# Tuning a nanobody against a bacterial nucleotidyltransferase substrate binding protein

The target, a bacterial protein of the nucleotidyltransferase substrate binding family: MERLKKRLEVAKKALMTLQELESEPESKMRRDATIQRFEYSFEAMWKAAKQYLNDIEGLDLGSPKGVIRACFQVGLLTQAQTRLALAMTDARNLTSHTYNESLADNIFSKIKDYHTLMSECLNSLETKILSLSDSDD

The starting nanobody, numbered sequentially and not by an antibody scheme: QVQLVESGGGLVQPGRSLRLSCAASGYSISDYIVAWYRQAPGKQRELVASILSGGSTDYADSVKGRFTISRDNGKNTVYLQMNSLKPEDTAVYYCNVLSKDYWGQGTQVTVSS

Modelled complex:
């Protein structure tokens, strides 16, 4: 429970840093910073979901897509959220190629929706944990 | 709370077209992901198409190339254009805002000779 709460805190802070850029004027610098914050928000989120599945559901998944599919099976994600999360994973895997301006712009154009998805998933995890226990171990 | 009303369903012959509308009231859908689902009798509700706030689209394999989802934020409406309809497309069609847990009554589409 302590490790899971720490991973949720990391994910929440990461998503806040990503959201903060939405108020900035658009520029290549903002775009590149947004993609970087998306990268570490994605990593923090899937690691938090992986920890939840392990600690609460008894499932040990070794990949982001495996974690996403398991989240659907246990009722954390709807069908539409699952498809978007899988597409988001593909976008995350392409971020190492954003030296390509067209690819960078394409990924950037979707990050607002990815942020919304990740924030909803974080809220669902927190709600599940609160319903099970609100003590800090 | 977003209120969504589905319309445009009907009885049509195979190979024909219909356009469904998902009109929102009391709330702007411009910042939301909107999805169309369908549910045939005795089947689970399945995702048909979705559209992101920025306009990017996704489709179930069974409708790809035949159906087109679009949005008109000025009319606060999302559309589903359904071409080359097949009897297998017979279902009640629902629209849903991804971040909201609201389902209307849907609109019936029946494809039969």
């Amino acid at each position: 429970m302590e490790r899971l709460k720490k991973r949720l805190e990391v994910a929440k802070k990461a998503l806040m840093t990503l959201q903060e850029l939405e108020s900035e004027p658009e520029s290549k610098m903002r775009r590149d910073a947004t993609i970087q914050r998306f990268e570490y928000s994605f990593e923090a989120m899937w690691k938090a979901a992986k920890q939840y599945l392990n600690d609460i559901e008894g499932l040990d998944l070794g990949s982001p897509k495996g974690v996403i599919r398991a989240c659907f099976q246990v009722g954390l994600l709807t069908q539409a959220q699952t498809r978007l999360a899988l597409a988001m994973t593909d976008a995350r895997n392409l971020t190492s190629h954003t030296y390509n301006e067209s690819l960078a712009d394409n990924i950037f154009s979707k990050i607002k929706d990815y942020h919304t998805l990740m924030s909803e998933c974080l809220n669902s995890l927190e709600t599940k944990i609160l319903s099970l226990s609100d003590s800090d171990d | 709370q977003v209120q969504l009303v589905e319309s445009g369903g009907g009885l049509v012959q195979p190979g024909r077209s219909l356009r469904l509308s998902c009109a929102a009231s009391g709330y702007s859908i411009s910042d939301y992901i909107v999805a169309w689902y369908r549910q045939a009798p005795g089947k689970q509700r399945e995702l048909v198409a979705s559209i992101l706030s920025g306009g990017s689209t996704d489709y179930a394999d069974s409708v790809k190339g035949r159906f087109t989802i679009s949005r008109d934020n000025g009319k606060n409406t999302v559309y589903l254009q359904m071409n080359s309809l097949k009897p297998e497309d017979t279902a009640v069609y629902y629209c849903n805002v991804l971040s909201k847990d609201y389902w209307g009554q849907g609109t019936q589409v029946t494809v039969s000779s």

All structures and outcomes here are computed predictions, not measurements.

## The CDR2 and CDR3 loops

Introduce threonine in place of the nanobody's Ser56 and alanine in place of its Leu98, and predicted binding improves. Ser56 only grazes target Lys110, whereas Thr56 rests against target Asp113 and hydrogen-bonds to it through backbone and side chain. Ala98 keeps the leucine's contact with target Gln81 and trades target Ala80 for Thr78.

The nanobody also shifts: its Gly54 gains a backbone bond to target Asp113, its Ile33 moves onto target Leu84, and its Asp31 loses a salt bridge to target Lys112. Either substitution could be responsible, and this variant becomes the current lead.

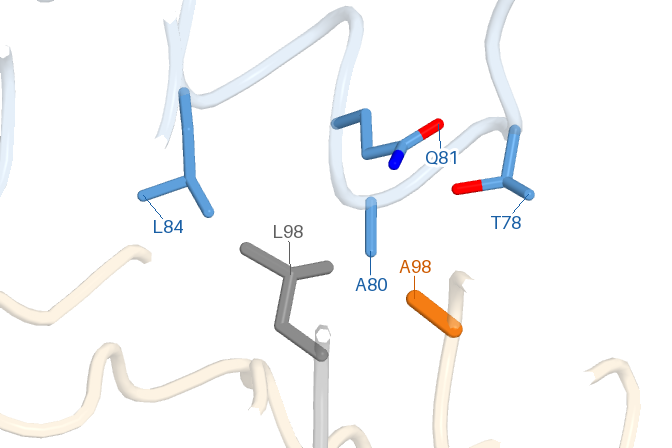
Alanine (orange) in place of Leu98 (gray), with target Thr78, Ala80, Gln81 and Leu84 in blue. These views use one predicted model apiece and draw its polar contacts as dashes; the description keeps to bonds found in a majority of the models.

With serine in place of both Gly54 and Thr56, modelled binding worsens. Ser54 adds a hydrogen bond to target Asp113, but Ser56 has no stable contact, and the nanobody's Asp58 and Tyr59 lose some of their hold on target Arg83. The added bond apparently cannot repay those losses.

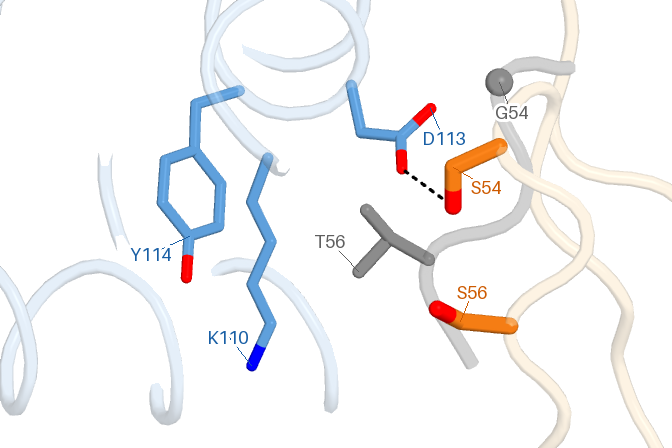
Serines in place of Gly54 and Thr56, with target Lys110, Asp113 and Tyr114.

The predicted outcome for alanine in place of Ser99 and asparagine in place of Asp101, compared with the current lead, is a gain. Position 99 lies against target Glu120 before and after, and position 101 makes no lasting contact, so the contacts offer no explanation. Removing a negative charge may help against an acidic surface. Both substitutions carry forward.

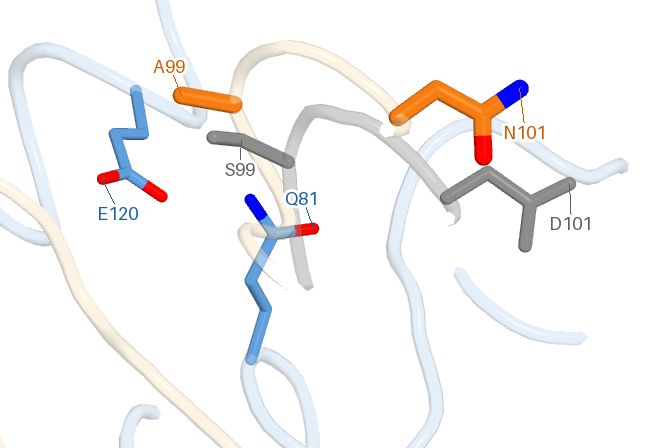
Alanine in place of Ser99 and asparagine in place of Asp101, with target Gln81 and Glu120.

For arginine in place of Gly54 and leucine in place of Ala99, the computed call is binding much weaker than the current lead's. Arg54 keeps the backbone bond to target Asp113 but brings its positive charge close to target Lys112, a plausible source of repulsion. Leu99 meets target Glu120 as alanine does.

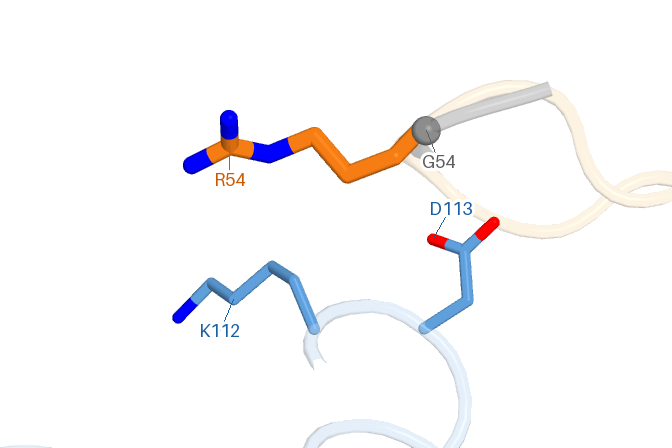
Arginine in place of Gly54, with target Lys112 and Asp113.

## Around the target's Leu84 and Asp113

The variant with proline in place of Ile33 and asparagine in place of Thr56 is predicted to reduce affinity sharply. Ile33 spans target Leu84, Leu117 and Glu120, while proline only skims target Asp113 and Thr116. Asn56 gives up the threonine's bonds to target Asp113, and the backbone bonds from nanobody Gly54 and Gly55 go too. Both hydrophobic contact and polar anchoring seem to suffer.

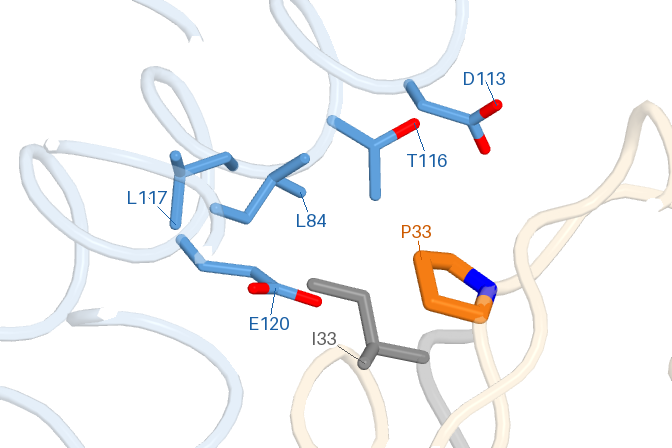
Proline in place of Ile33, with target Leu84, Asp113, Thr116, Leu117 and Glu120.

Put proline in place of Leu52 and serine in place of Thr56, and you get a decline in predicted binding. Pro52 still touches target Asp113, but both it and nanobody Ile33 lose target Leu84. Here Ser56 preserves the threonine's contacts, which points to uncovering that leucine as the likelier cost.

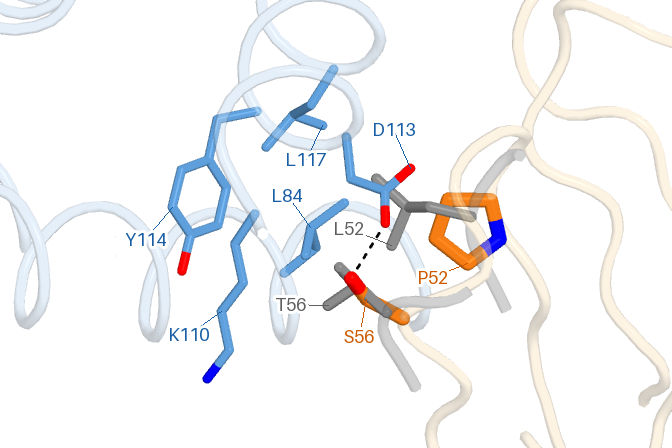
Proline in place of Leu52 and serine in place of Thr56, with target Leu84, Asp113 and their neighbors.

With methionine in place of both Ser53 and Gly54, expected binding worsens greatly. In the current lead, Ser53 lightly touches target Asp113 and Thr116, and the Gly54 backbone bonds to that aspartate. The variant cannot be placed reliably on the target; perhaps this turn accommodates long side chains poorly.

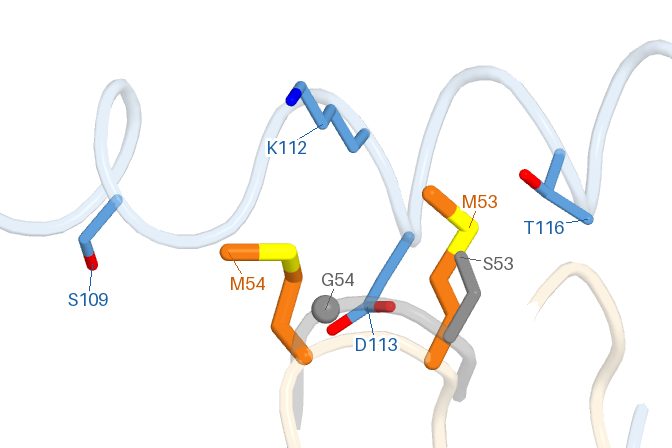
Methionines in place of Ser53 and Gly54, with target Ser109, Lys112, Asp113 and Thr116.

## Contacts with the target's Arg83, Leu84 and Glu120

The modelled outcome for serine in place of Asp58 and tyrosine in place of Ala99 is a large loss. No dependable binding arrangement emerges. Serine cannot reproduce Asp58's salt bridge to target Arg83, and tyrosine is far bulkier than the alanine beside target Glu120, but their effects cannot be separated.

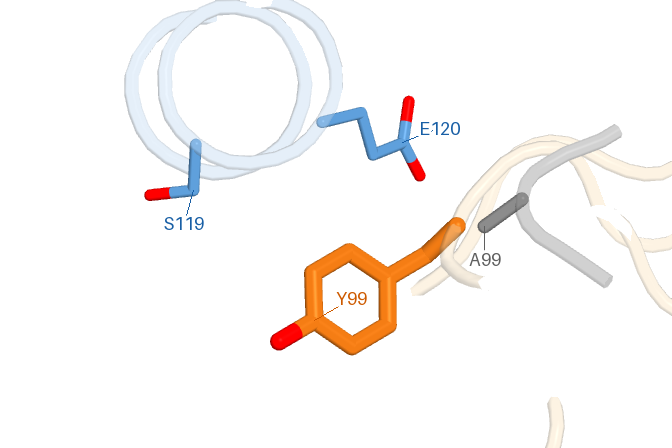
Tyrosine in place of Ala99, with target Ser119 and Glu120.

For asparagine in place of Ser50 and isoleucine in place of Leu52, the prediction is greatly weakened binding. Ser50 sits just within reach of target Ala80 and Leu84, and Leu52 lies against target Leu84 and Asp113. A larger polar group and an earlier-branching side chain may fit badly here, though the complex is too uncertain to show it.

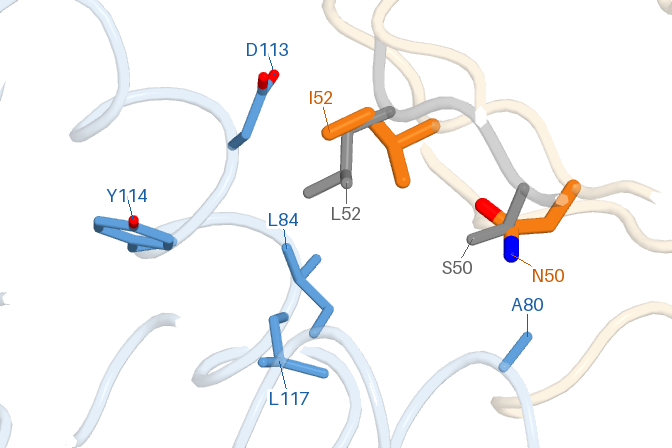
Asparagine in place of Ser50 and isoleucine in place of Leu52, with target Ala80, Leu84, Asp113 and their neighbors.

Glycine in place of Thr56, with serine in place of Ala99, is computed to be strongly affinity-reducing. Glycine has no hydroxyl to offer and only brushes target Asp113. Elsewhere, nanobody Ile33 loses target Leu84 and nanobody Leu47 loses target Arg83. Ser99 still meets target Glu120, so the visible damage suggests a loosened CDR2.

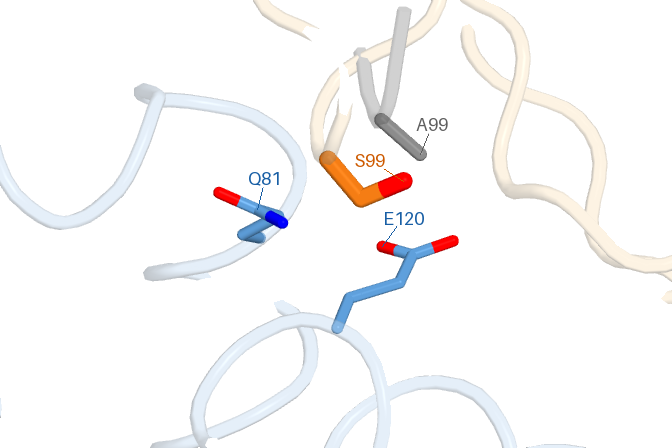
Serine in place of Ala99, with target Gln81 and Glu120.

## CDR1 and the neighboring loops

Introduce asparagine in place of Asp31 and lysine in place of Tyr32, and what you get is an improvement in predicted binding. Both positions remain marginal contacts, near target Thr116 and Glu120, but the adjacent nanobody Ile33 gains a backbone hydrogen bond to that glutamate. A more positive loop plausibly approaches it more easily. This variant becomes the current lead.

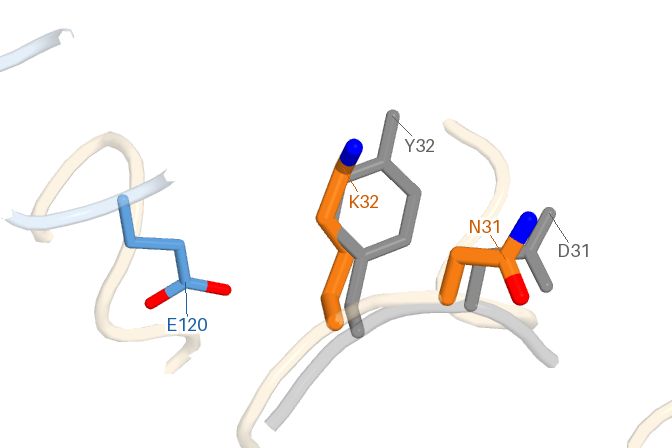
Asparagine in place of Asp31 and lysine in place of Tyr32, with target Glu120.

With leucine in place of Ser53 and tyrosine in place of Gly54, computed binding worsens. Leu53 gains a backbone bond to target Asp113, while Tyr54 keeps the glycine's bond and leans on target Lys112 and Asp113. These added contacts do not explain the decline; the turn may need glycine's backbone freedom.

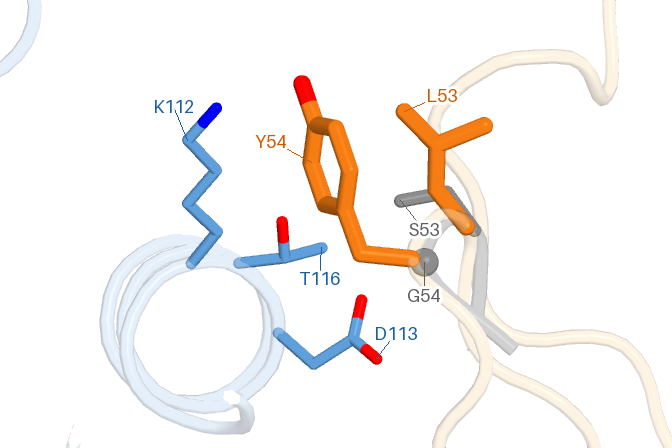
Leucine in place of Ser53 and tyrosine in place of Gly54, with target Lys112, Asp113 and Thr116.

The predicted outcome for serine in place of Ala98 and histidine in place of Ala99 is roughly a wash. Ser98 keeps target Gln81 and adds a hydrogen bond to target Thr78. His99 makes only glancing contact with target Glu120 and Asn123, and nanobody Ile33 loses its bond to that glutamate. The effects may cancel, and the current lead stays.

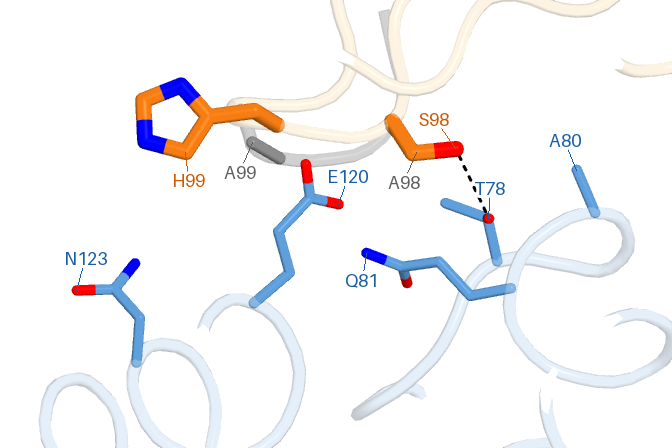
Serine in place of Ala98 and histidine in place of Ala99, with target Thr78, Ala80, Gln81, Glu120 and Asn123.

For leucine in place of both Ile33 and Ala98, the modelled call is much weaker binding. Leu33 keeps target Leu84 but abandons target Leu117 and Glu120 for Ala80 and Gln81. Leu98 touches target Thr78 as well as Gln81, while nanobody Ala99 loses target Glu120. Even conservative hydrophobic swaps can apparently pull the loops away from one side of the site.

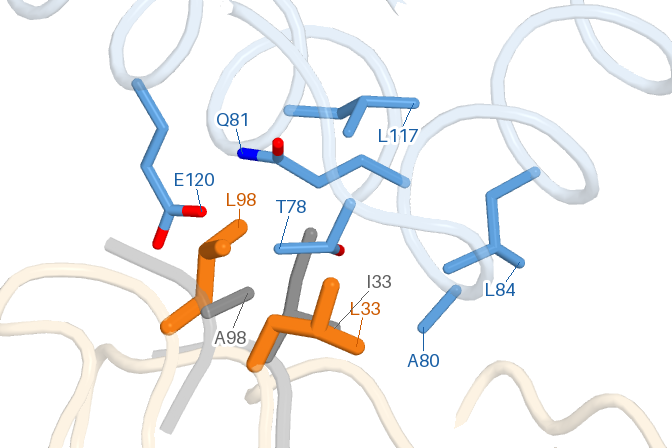
Leucines in place of Ile33 and Ala98, with target Thr78, Ala80, Gln81, Leu84, Leu117 and Glu120.

## The strands at the base of CDR2

Glutamine in place of Asp58, with tryptophan in place of Tyr59, is predicted to reduce affinity. Gln58 touches target Arg83 and Leu84 but lacks the charge for a salt bridge, and nanobody Ile33 loses that leucine. Trp59 retains the backbone bond to target Arg83, making the missing charge the likelier cause.

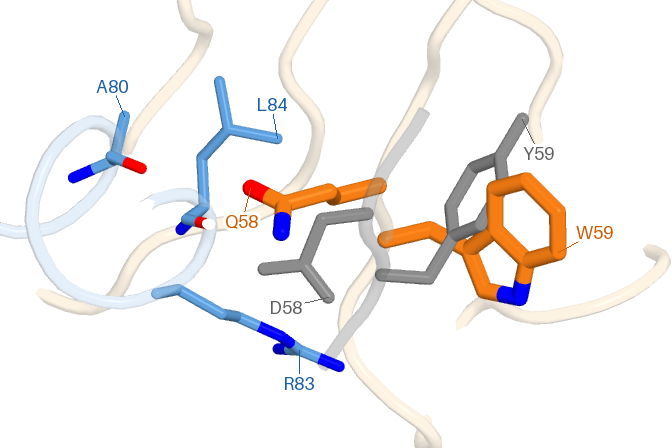
Glutamine in place of Asp58 and tryptophan in place of Tyr59, with target Ala80, Arg83 and Leu84.

Put tyrosine in place of Ser50 and glutamine in place of Tyr59, and you get a steep decline in expected binding. The variant finds no convincing placement, so its contacts are unknown. Tyrosine may crowd target Ala80 and Leu84, which Ser50 just reaches, and replacing Tyr59 may disturb its backbone bond to target Arg83.

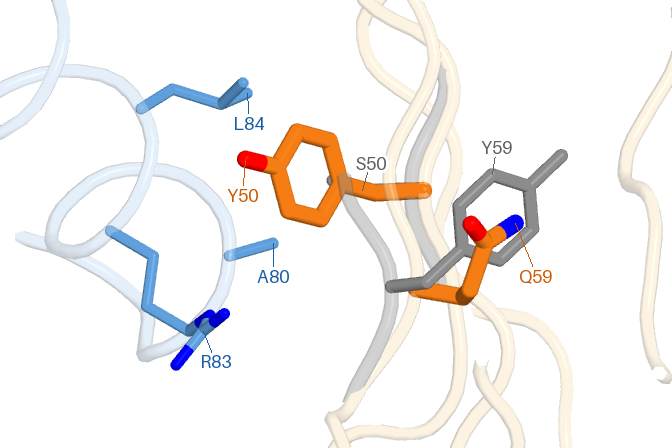
Tyrosine in place of Ser50 and glutamine in place of Tyr59, laid onto the current lead's pose, with target Ala80, Arg83 and Leu84.

## The whole interface

The best design carries Asn31, Lys32, Thr56, Ala98, Ala99 and Asn101. Its interface is modelled with confidence, and it is predicted to bind far better than the starting nanobody.

Its sequence: QVQLVESGGGLVQPGRSLRLSCAASGYSISNKIVAWYRQAPGKQRELVASILSGGTTDYADSVKGRFTISRDNGKNTVYLQMNSLKPEDTAVYYCNVAAKNYWGQGTQVTVSS

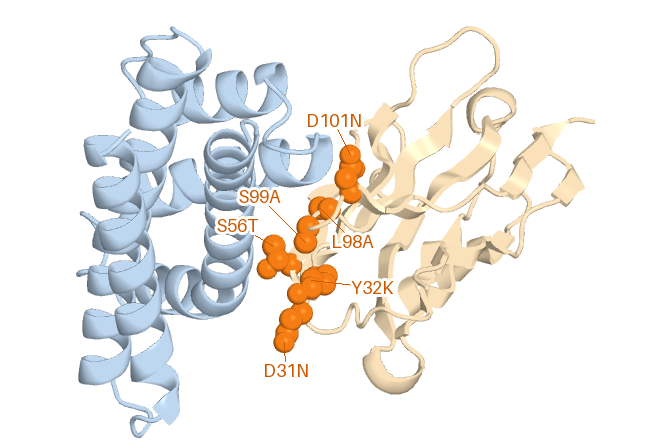
The final complex, with the target pale blue, the nanobody pale orange and the side chains that differ from the start as orange spheres.

Because substitutions come in pairs, preferences at single positions remain inferences. The predictions favor a CDR2 turn that hydrogen-bonds to target Asp113, with a small Ser53, a flexible Gly54 and the hydroxyl of Thr56. They favor hydrophobic cover for target Leu84 from nanobody Ile33 and Leu52, with the isoleucine also reaching target Leu117 and Glu120.

Target Arg83 is best served by the negative charge of nanobody Asp58 and the backbone of Tyr59, while framework Tyr37 and Leu47 hold target Gln79 and Ala80. Alanines at nanobody positions 98 and 99 suit target Gln81 and Glu120, and less negative charge in CDR1 and CDR3 appears helpful.

In the binder, the predictions argue against larger side chains at positions 50, 53 and 54, a positive charge beside target Lys112, a neutral residue at 58, and prolines or even close isomers at 33 and 52.